Interviewer: A lone tyrosine stands out at this site on the bacterial large ribosomal subunit protein bL17, beside a stretch of strands. The target reads: MRHRLAHRKLNRDSAGRKALLRGLATQLIEYGTVVTTIERAKELRKVVEPLVALARVDSVNNRRSAAATLYSKKSVGDLFSRVAPANATRQGGYTRILKLGLRPGDNARRAIIEFVEPTAIKAAETTAPVAAN

The starting design, a 63-residue minibinder with two helices, reads: GFAQIIRDTIEEVKKVVEHFKLLGEGGSEGDKKILMKSFIRKLREIEAEFIAKLILQAKKEAQ

Here is the predicted structure of the unmutated complex.
């Protein structure tokens, strides 16, 4: 009874938590910034920073691994083409958590989680002049 | 072509505006001020990517 009830509850809670964190990770990568509870932000960091580290090596296998977590093709592309290159020189610490003030009617402390580095904008091949033409 | 790059950028900007608007709902003025900085950073990233795409498209057409 206890074991099976715990499995049902754990499976629902675990699946629900996993889905929430996957959604937040998708949004964080696409938009660079998410607001959630401070506890969820800490858990989200544990999901996202390994993905950034994984994406330092752009391979078919690594893209498939990221796609197992991220919900959208756009977020996988953003991870590999913009987020990971922006963090190429970092050894972890890709995100920061900023605590927000208490909101009226909300007892849970909210936090911003966002990438520390702006995305890489130097990846474009822009050596030829275009203005004269 | 150039027209598609422009349309894609407009659609991305619309999505980003909506995302940050929703993040700020119910927040304090201090919270909204912090989020404004993150929003501006994201817009600057979109601008840089847009300019890079335009330059790449122009380079491609010159060849």
């Amino acid at each position: 009874m206890r074991h099976r009830l715990a499995h049902r509850k754990l499976n629902r809670d675990s699946a629900g938590r996993k889905a929430l964190l996957r959604g937040l990770a998708t949004q964080l990568i696409e938009y660079g910034t998410v607001v959630t509870t401070i506890e969820r932000a800490k858990e989200l960091r544990k999901v996202v920073e390994p993905l950034v580290a994984l994406a330092r090596v752009d391979s078919v296998n690594n893209r498939r691994s990221a796609a197992a977590t991220l919900y959208s093709k756009k977020s996988v592309g953003d991870l590999f083409s913009r987020v990971a290159p922006a963090n190429a020189t970092r050894q972890g610490g890709y995100t920061r958590i900023l605590k927000l003030g208490l909101r009226p009617g909300d007892n849970a402390r909210r936090a911003i989680i966002e990438f520390v580095e702006p995305t890489a904008i130097k990846a474009a091949e822009t050596t030829a002049p275009v203005a004269a033409n | 072509g150039f027209a598609q790059i422009i349309r894609d950028t407009i659609e991305e900007v619309k999505k980003v505006v909506e995302h940050f608007k929703l993040l700020g709902e119910g927040g304090s003025e201090g919270d909204k001020k912090i989020l404004m900085k993150s929003f501006i950073r994201k817009l600057r990233e979109i601008e840089a990517e847009f300019i890079a795409k335009l330059i790449l498209q122009a380079k491609k057409e010159a060849q």

How should we take the answers?

Designer: The structures and effects on binding are a prediction model's guesses, presumably reasonable but not measured. Each variant is compared with the template, the best design so far.

Interviewer: Would changing the binder's E to I at position 25 and R to P at position 41 make it bind less well?

Designer: Yes, far less well, the prediction says. Loop residue E25 has no steady partner, but R41, in the second helix, hydrogen-bonds to the target's backbone at F115 and V116 and rests against P118. The variant has no reliable placement. Proline plausibly removes those bonds and strains the helix, though the changes aren't separated.

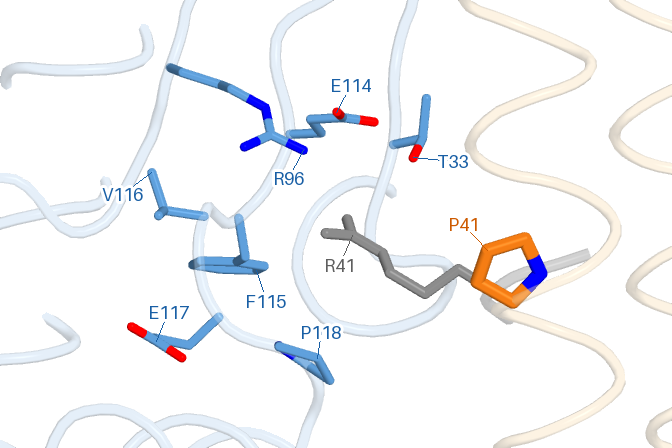
R to P at position 41, overlaid on the template's pose, with the old side chain gray, the new one orange, and target residues including F115, V116 and P118 blue. These views use one predicted model apiece and draw its polar contacts as dashes; the text follows the consensus of the predictions, so the two can differ.

Interviewer: Would D to M at position 31, with K to R at position 59, bind better or worse?

Designer: Far worse, as modelled. The binder's D31 touches the target's L100 and hydrogen-bonds to its G101 backbone, while binder K59 pairs with target E125. Afterward, no convincing complex emerges. Methionine probably cannot replace that hydrogen bond, but either change could be responsible.

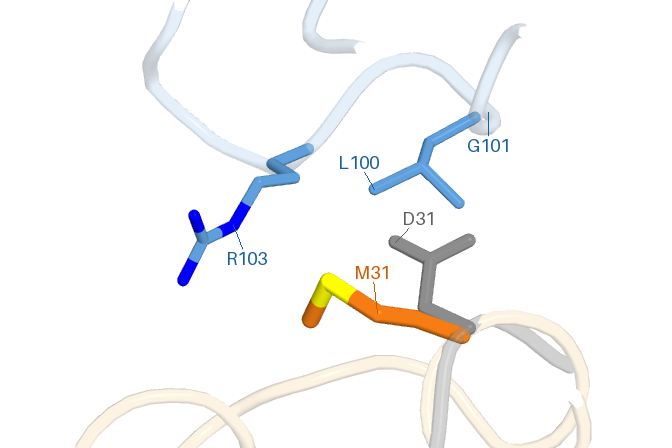
D to M at position 31, overlaid on the template's pose near target L100, G101 and R103.

Interviewer: Can H to Y at position 19 out-bind the template?

Designer: No, it is predicted to fall far short. In the binder's first helix, H19 lies against the target's tyrosine, Y31, and hydrogen-bonds to its T33 backbone. The variant's position is uncertain; perhaps the longer ring cannot reproduce that geometry.

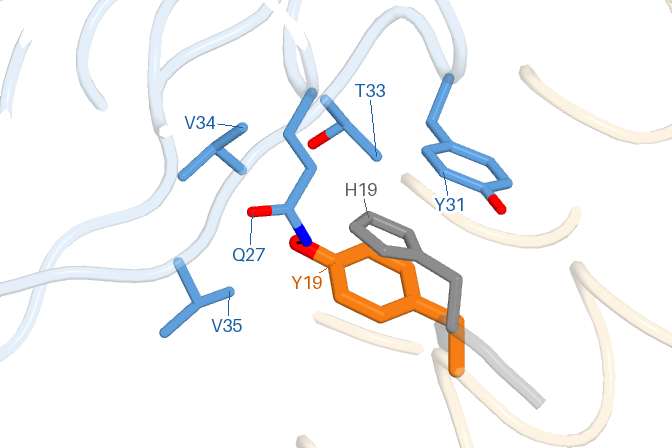
H to Y at position 19, beside target Q27, Y31 and T33.

Interviewer: Would H to F at position 19 bind weaker or stronger?

Designer: Much weaker is the expectation, again without a dependable pose. Phenylalanine keeps a ring but has no side-chain group to bond with the target's T33 backbone. Both replacements suggest that histidine's compact size and ring nitrogens matter.

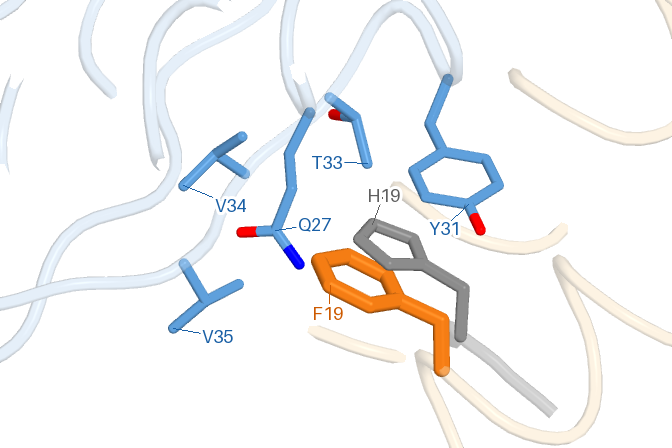
H to F at position 19, beside target Q27, Y31 and T33.

Interviewer: Would L to W at position 23 bind less well?

Designer: Yes, predicted binding drops sharply. The binder's L23 sits on the target strand carrying T33, V34 and V35. The tryptophan variant cannot be placed with confidence, possibly because the ring is too bulky there.

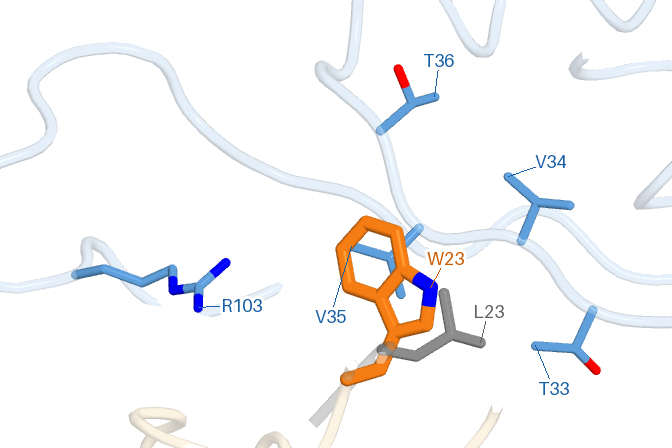
L to W at position 23, overlaid on the template's pose near target T33, V34 and V35.

Interviewer: Is K to E at position 42 better or worse?

Designer: Far worse, by computation. The binder's K42 hydrogen-bonds to the target's E30 backbone and leans on Y31, close to its positive R82. Reversing the charge might look attractive, yet no trustworthy pose results. Glutamate cannot donate that hydrogen bond and may be repelled by E30.

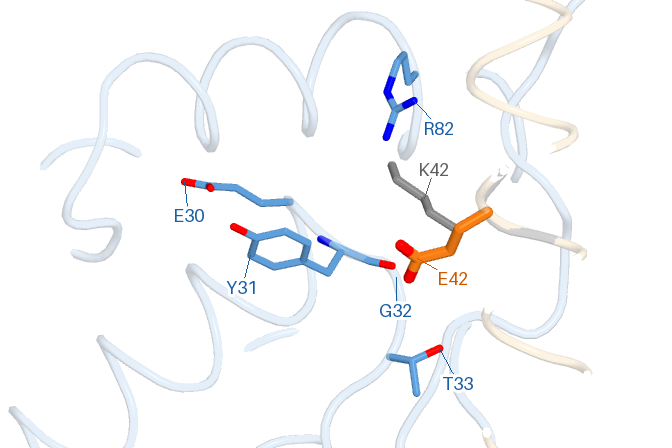
K to E at position 42, overlaid on the template's pose near target E30, Y31 and R82.

Interviewer: Can K to M at position 15 beat the template?

Designer: No, it falls far short in the prediction, with no settled placement. The binder's K15 only grazes the target's Y31, so the contacts don't explain such a large loss.

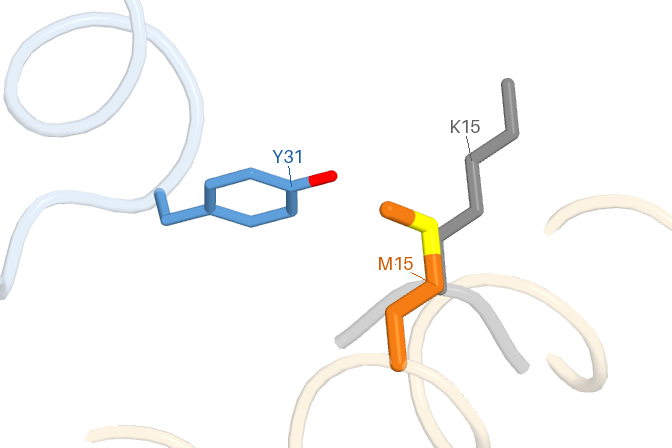
K to M at position 15, beside target Y31.

Interviewer: Would L to Q at position 23 bind weaker or stronger?

Designer: Much stronger, as predicted, and this becomes the template. Glutamine gives up leucine's contact with target T33, keeps V34 and V35, and adds a hydrogen bond to the V35 backbone. An exposed strand backbone offers polar groups that leucine cannot satisfy, which likely explains the gain.

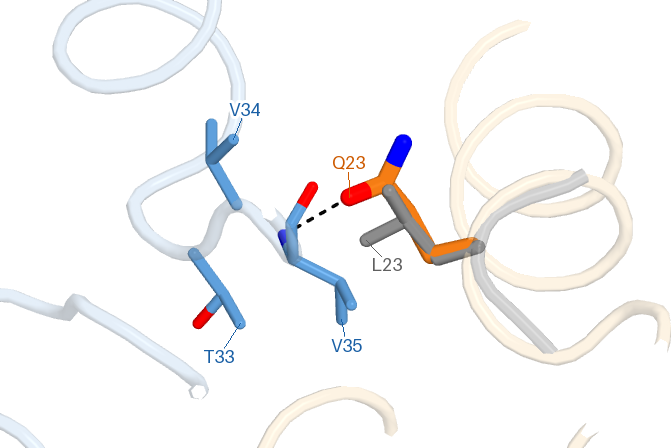
L to Q at position 23, beside target T33, V34 and V35.

Interviewer: With Q23 in place, would K to R at position 42 bind less well?

Designer: No, it is expected to bind better, and it carries forward. Arginine trades lysine's contacts with target E30 and Y31 for packing against R82, despite their like charges. The binder also loses a salt bridge from E12 to target R82, and Q23's contact with target V34. Flat arginine groups can stack, which might help, but the contacts don't clearly explain the gain.

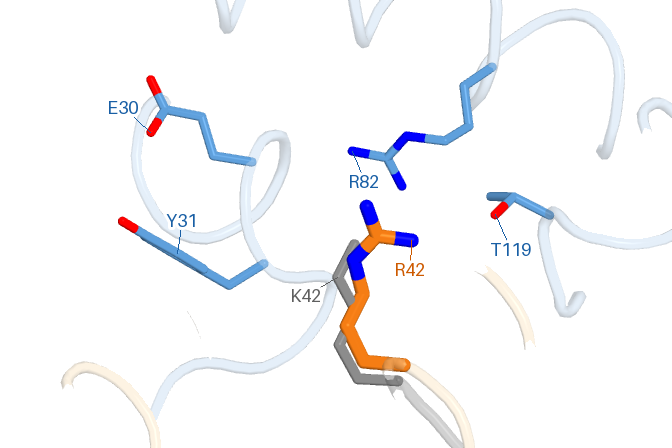
K to R at position 42, beside target E30, Y31 and R82.

Interviewer: Would R to H at position 41 bind better or worse?

Designer: Far worse, according to the model. In this template, R41 forms a salt bridge with target E114 as well as bonding to the F115 and V116 backbone. Histidine yields no reliable complex, presumably because it is shorter and mostly uncharged.

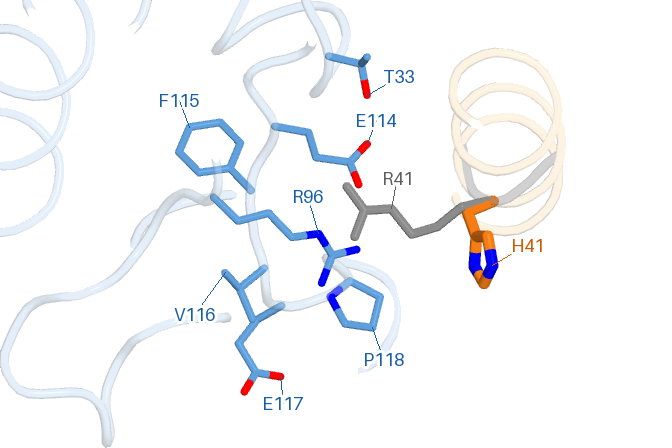
R to H at position 41, overlaid on the template's pose near target E114, F115 and V116.

Interviewer: Can Q to N at position 23 out-bind the template?

Designer: No, its computed binding is far poorer. Asparagine retains both the packing and the backbone hydrogen bond at target V35, and its own backbone gains a bond to target R110. Those contacts don't account for the drop, though a shorter side chain might force a less comfortable approach.

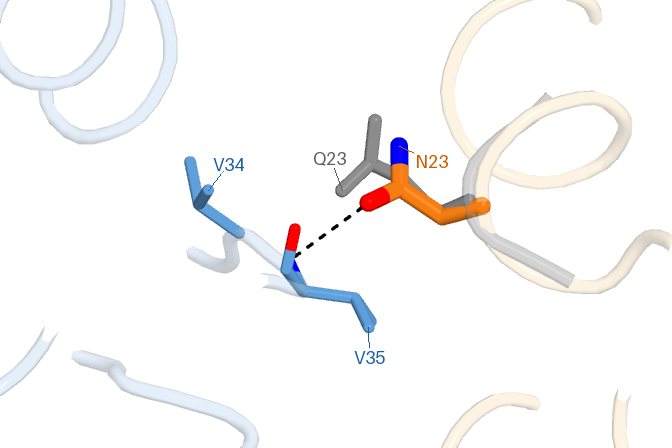
Q to N at position 23, beside target V34 and V35.

Interviewer: Take K to R at position 15 with S to A at position 38. Weaker or stronger?

Designer: Weaker, the model suggests. The binder's R15 lies more fully against target Y31 and reaches K74, a like charge. Binder A38 still touches target T33 but lacks serine's hydrogen bond to E114. Repulsion, the missing hydroxyl, or both could be the cost.

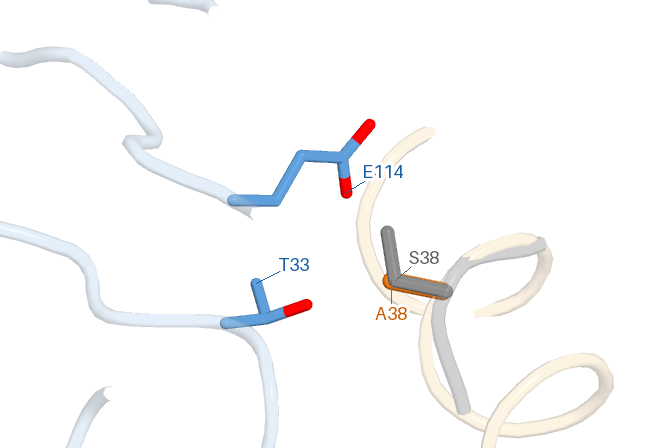
S to A at position 38, beside target T33 and E114.

Interviewer: Would R to D at position 41 bind less well?

Designer: Yes, far less well in the model. Aspartate holds no steady contact where arginine engages target E114, F115, V116 and P118, although binder Q23 regains target V34. A short acid seems ill suited beside E114, and all the replacements so far lack arginine's reach and firm positive charge.

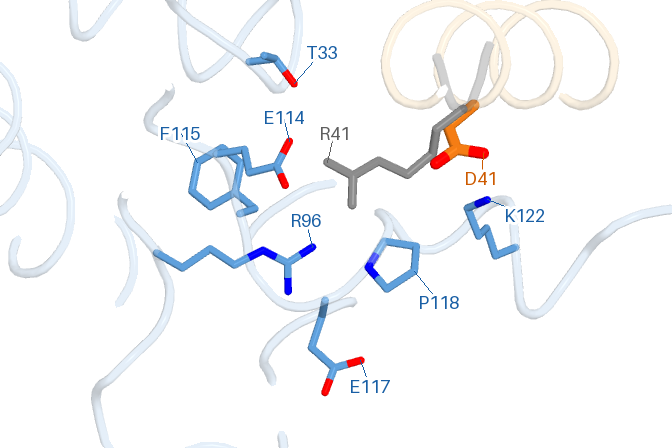
R to D at position 41, beside target R96, E114, F115 and P118.

Interviewer: Is R to I at position 42, with E to L at position 45, better or worse?

Designer: The prediction is far worse. Binder R42 rests on target R82, while binder E45 lies along target P118, T119 and A120, hydrogen-bonding to T119's backbone and side chain. The variant's docking is unresolved. Hydrophobic side chains probably suit this polar patch poorly, but neither change can be singled out.

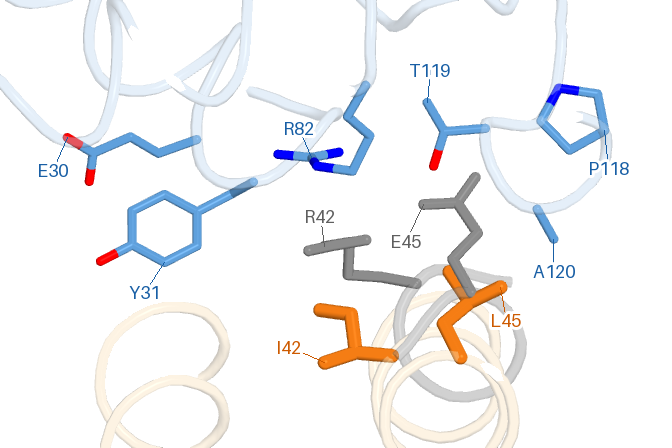
R to I at position 42 and E to L at position 45, overlaid on the template's pose near target R82, P118 and T119.

Interviewer: Can V to T at position 16, with G to L at position 27, outdo the template?

Designer: Yes, it is predicted to, and both changes are kept. Threonine only brushes the target's Y31, where valine sits against it. In the binder's loop, glycine hardly reaches target R103, whereas leucine settles onto V35 and L100. That hydrophobic contact may outweigh the lighter touch on Y31, but neither change appears alone.

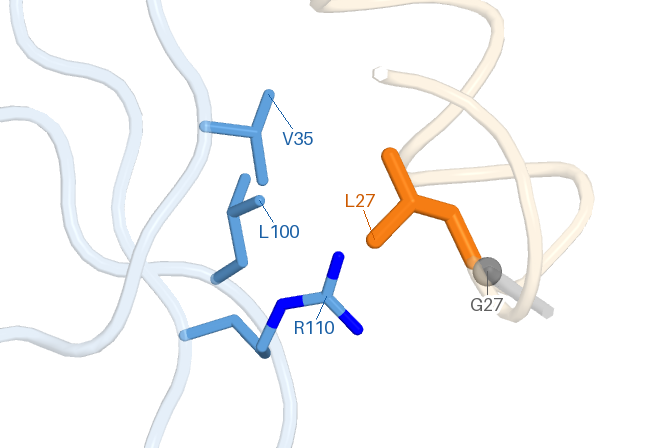
G to L at position 27, beside target V35, L100 and R110.

Interviewer: Would R to P at position 44 bind weaker or stronger?

Designer: Weaker, as computed, so the template stays. Binder R44 just skims target I121, and proline has no steady partner. Elsewhere, binder T16 gains packing on target Y31 as binder K15 loses it, and binder E45 gains a salt bridge to target R82. Proline may distort the second helix and shift the interface.

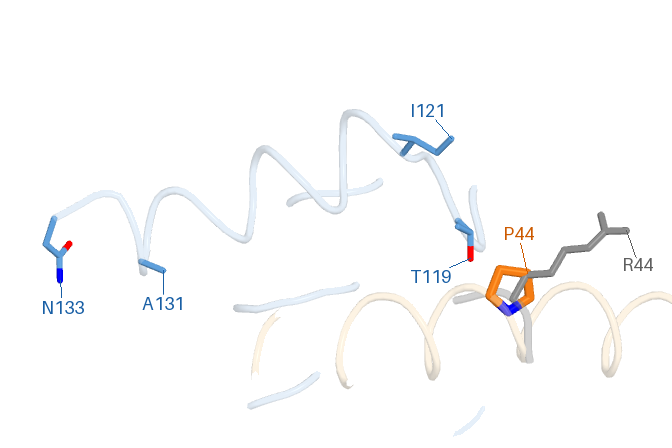
R to P at position 44, near target T119 and I121.

Interviewer: Which design comes out best overall?

Designer: The one with L to Q at position 23, K to R at position 42, V to T at position 16 and G to L at position 27. It is predicted to bind far better than the start, with a confidently modelled interface. Its sequence is: GFAQIIRDTIEEVKKTVEHFKLQGEGLSEGDKKILMKSFIRRLREIEAEFIAKLILQAKKEAQ

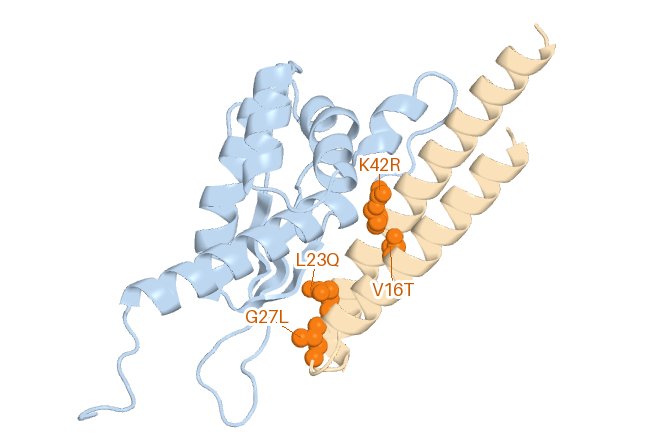
The whole final complex, with the target pale blue, the binder pale orange, and side chains that differ from the start as orange spheres.

Interviewer: So what does this target want from a binder?

Designer: The predictions favor polar side chains sized to reach its backbone: binder H19 to target T33, binder Q23 to target V35, and binder R41 to target F115 and V116, with a salt bridge to E114. They also prefer arginine at binder position 42 and lysine over methionine at 15.

Less certainly, since the evidence comes from paired changes, they favor hydrogen bonding from the binder's D31, S38 and E45, and a leucine at 27 covering target V35 and L100. Binder I34 and L35 cover target I112, though neither is varied.

The changes to avoid, by these predictions, are proline in the second helix, larger rings at 19, tryptophan or a shortened amide at 23, short side chains at 41, and negative charge at 41 or 42.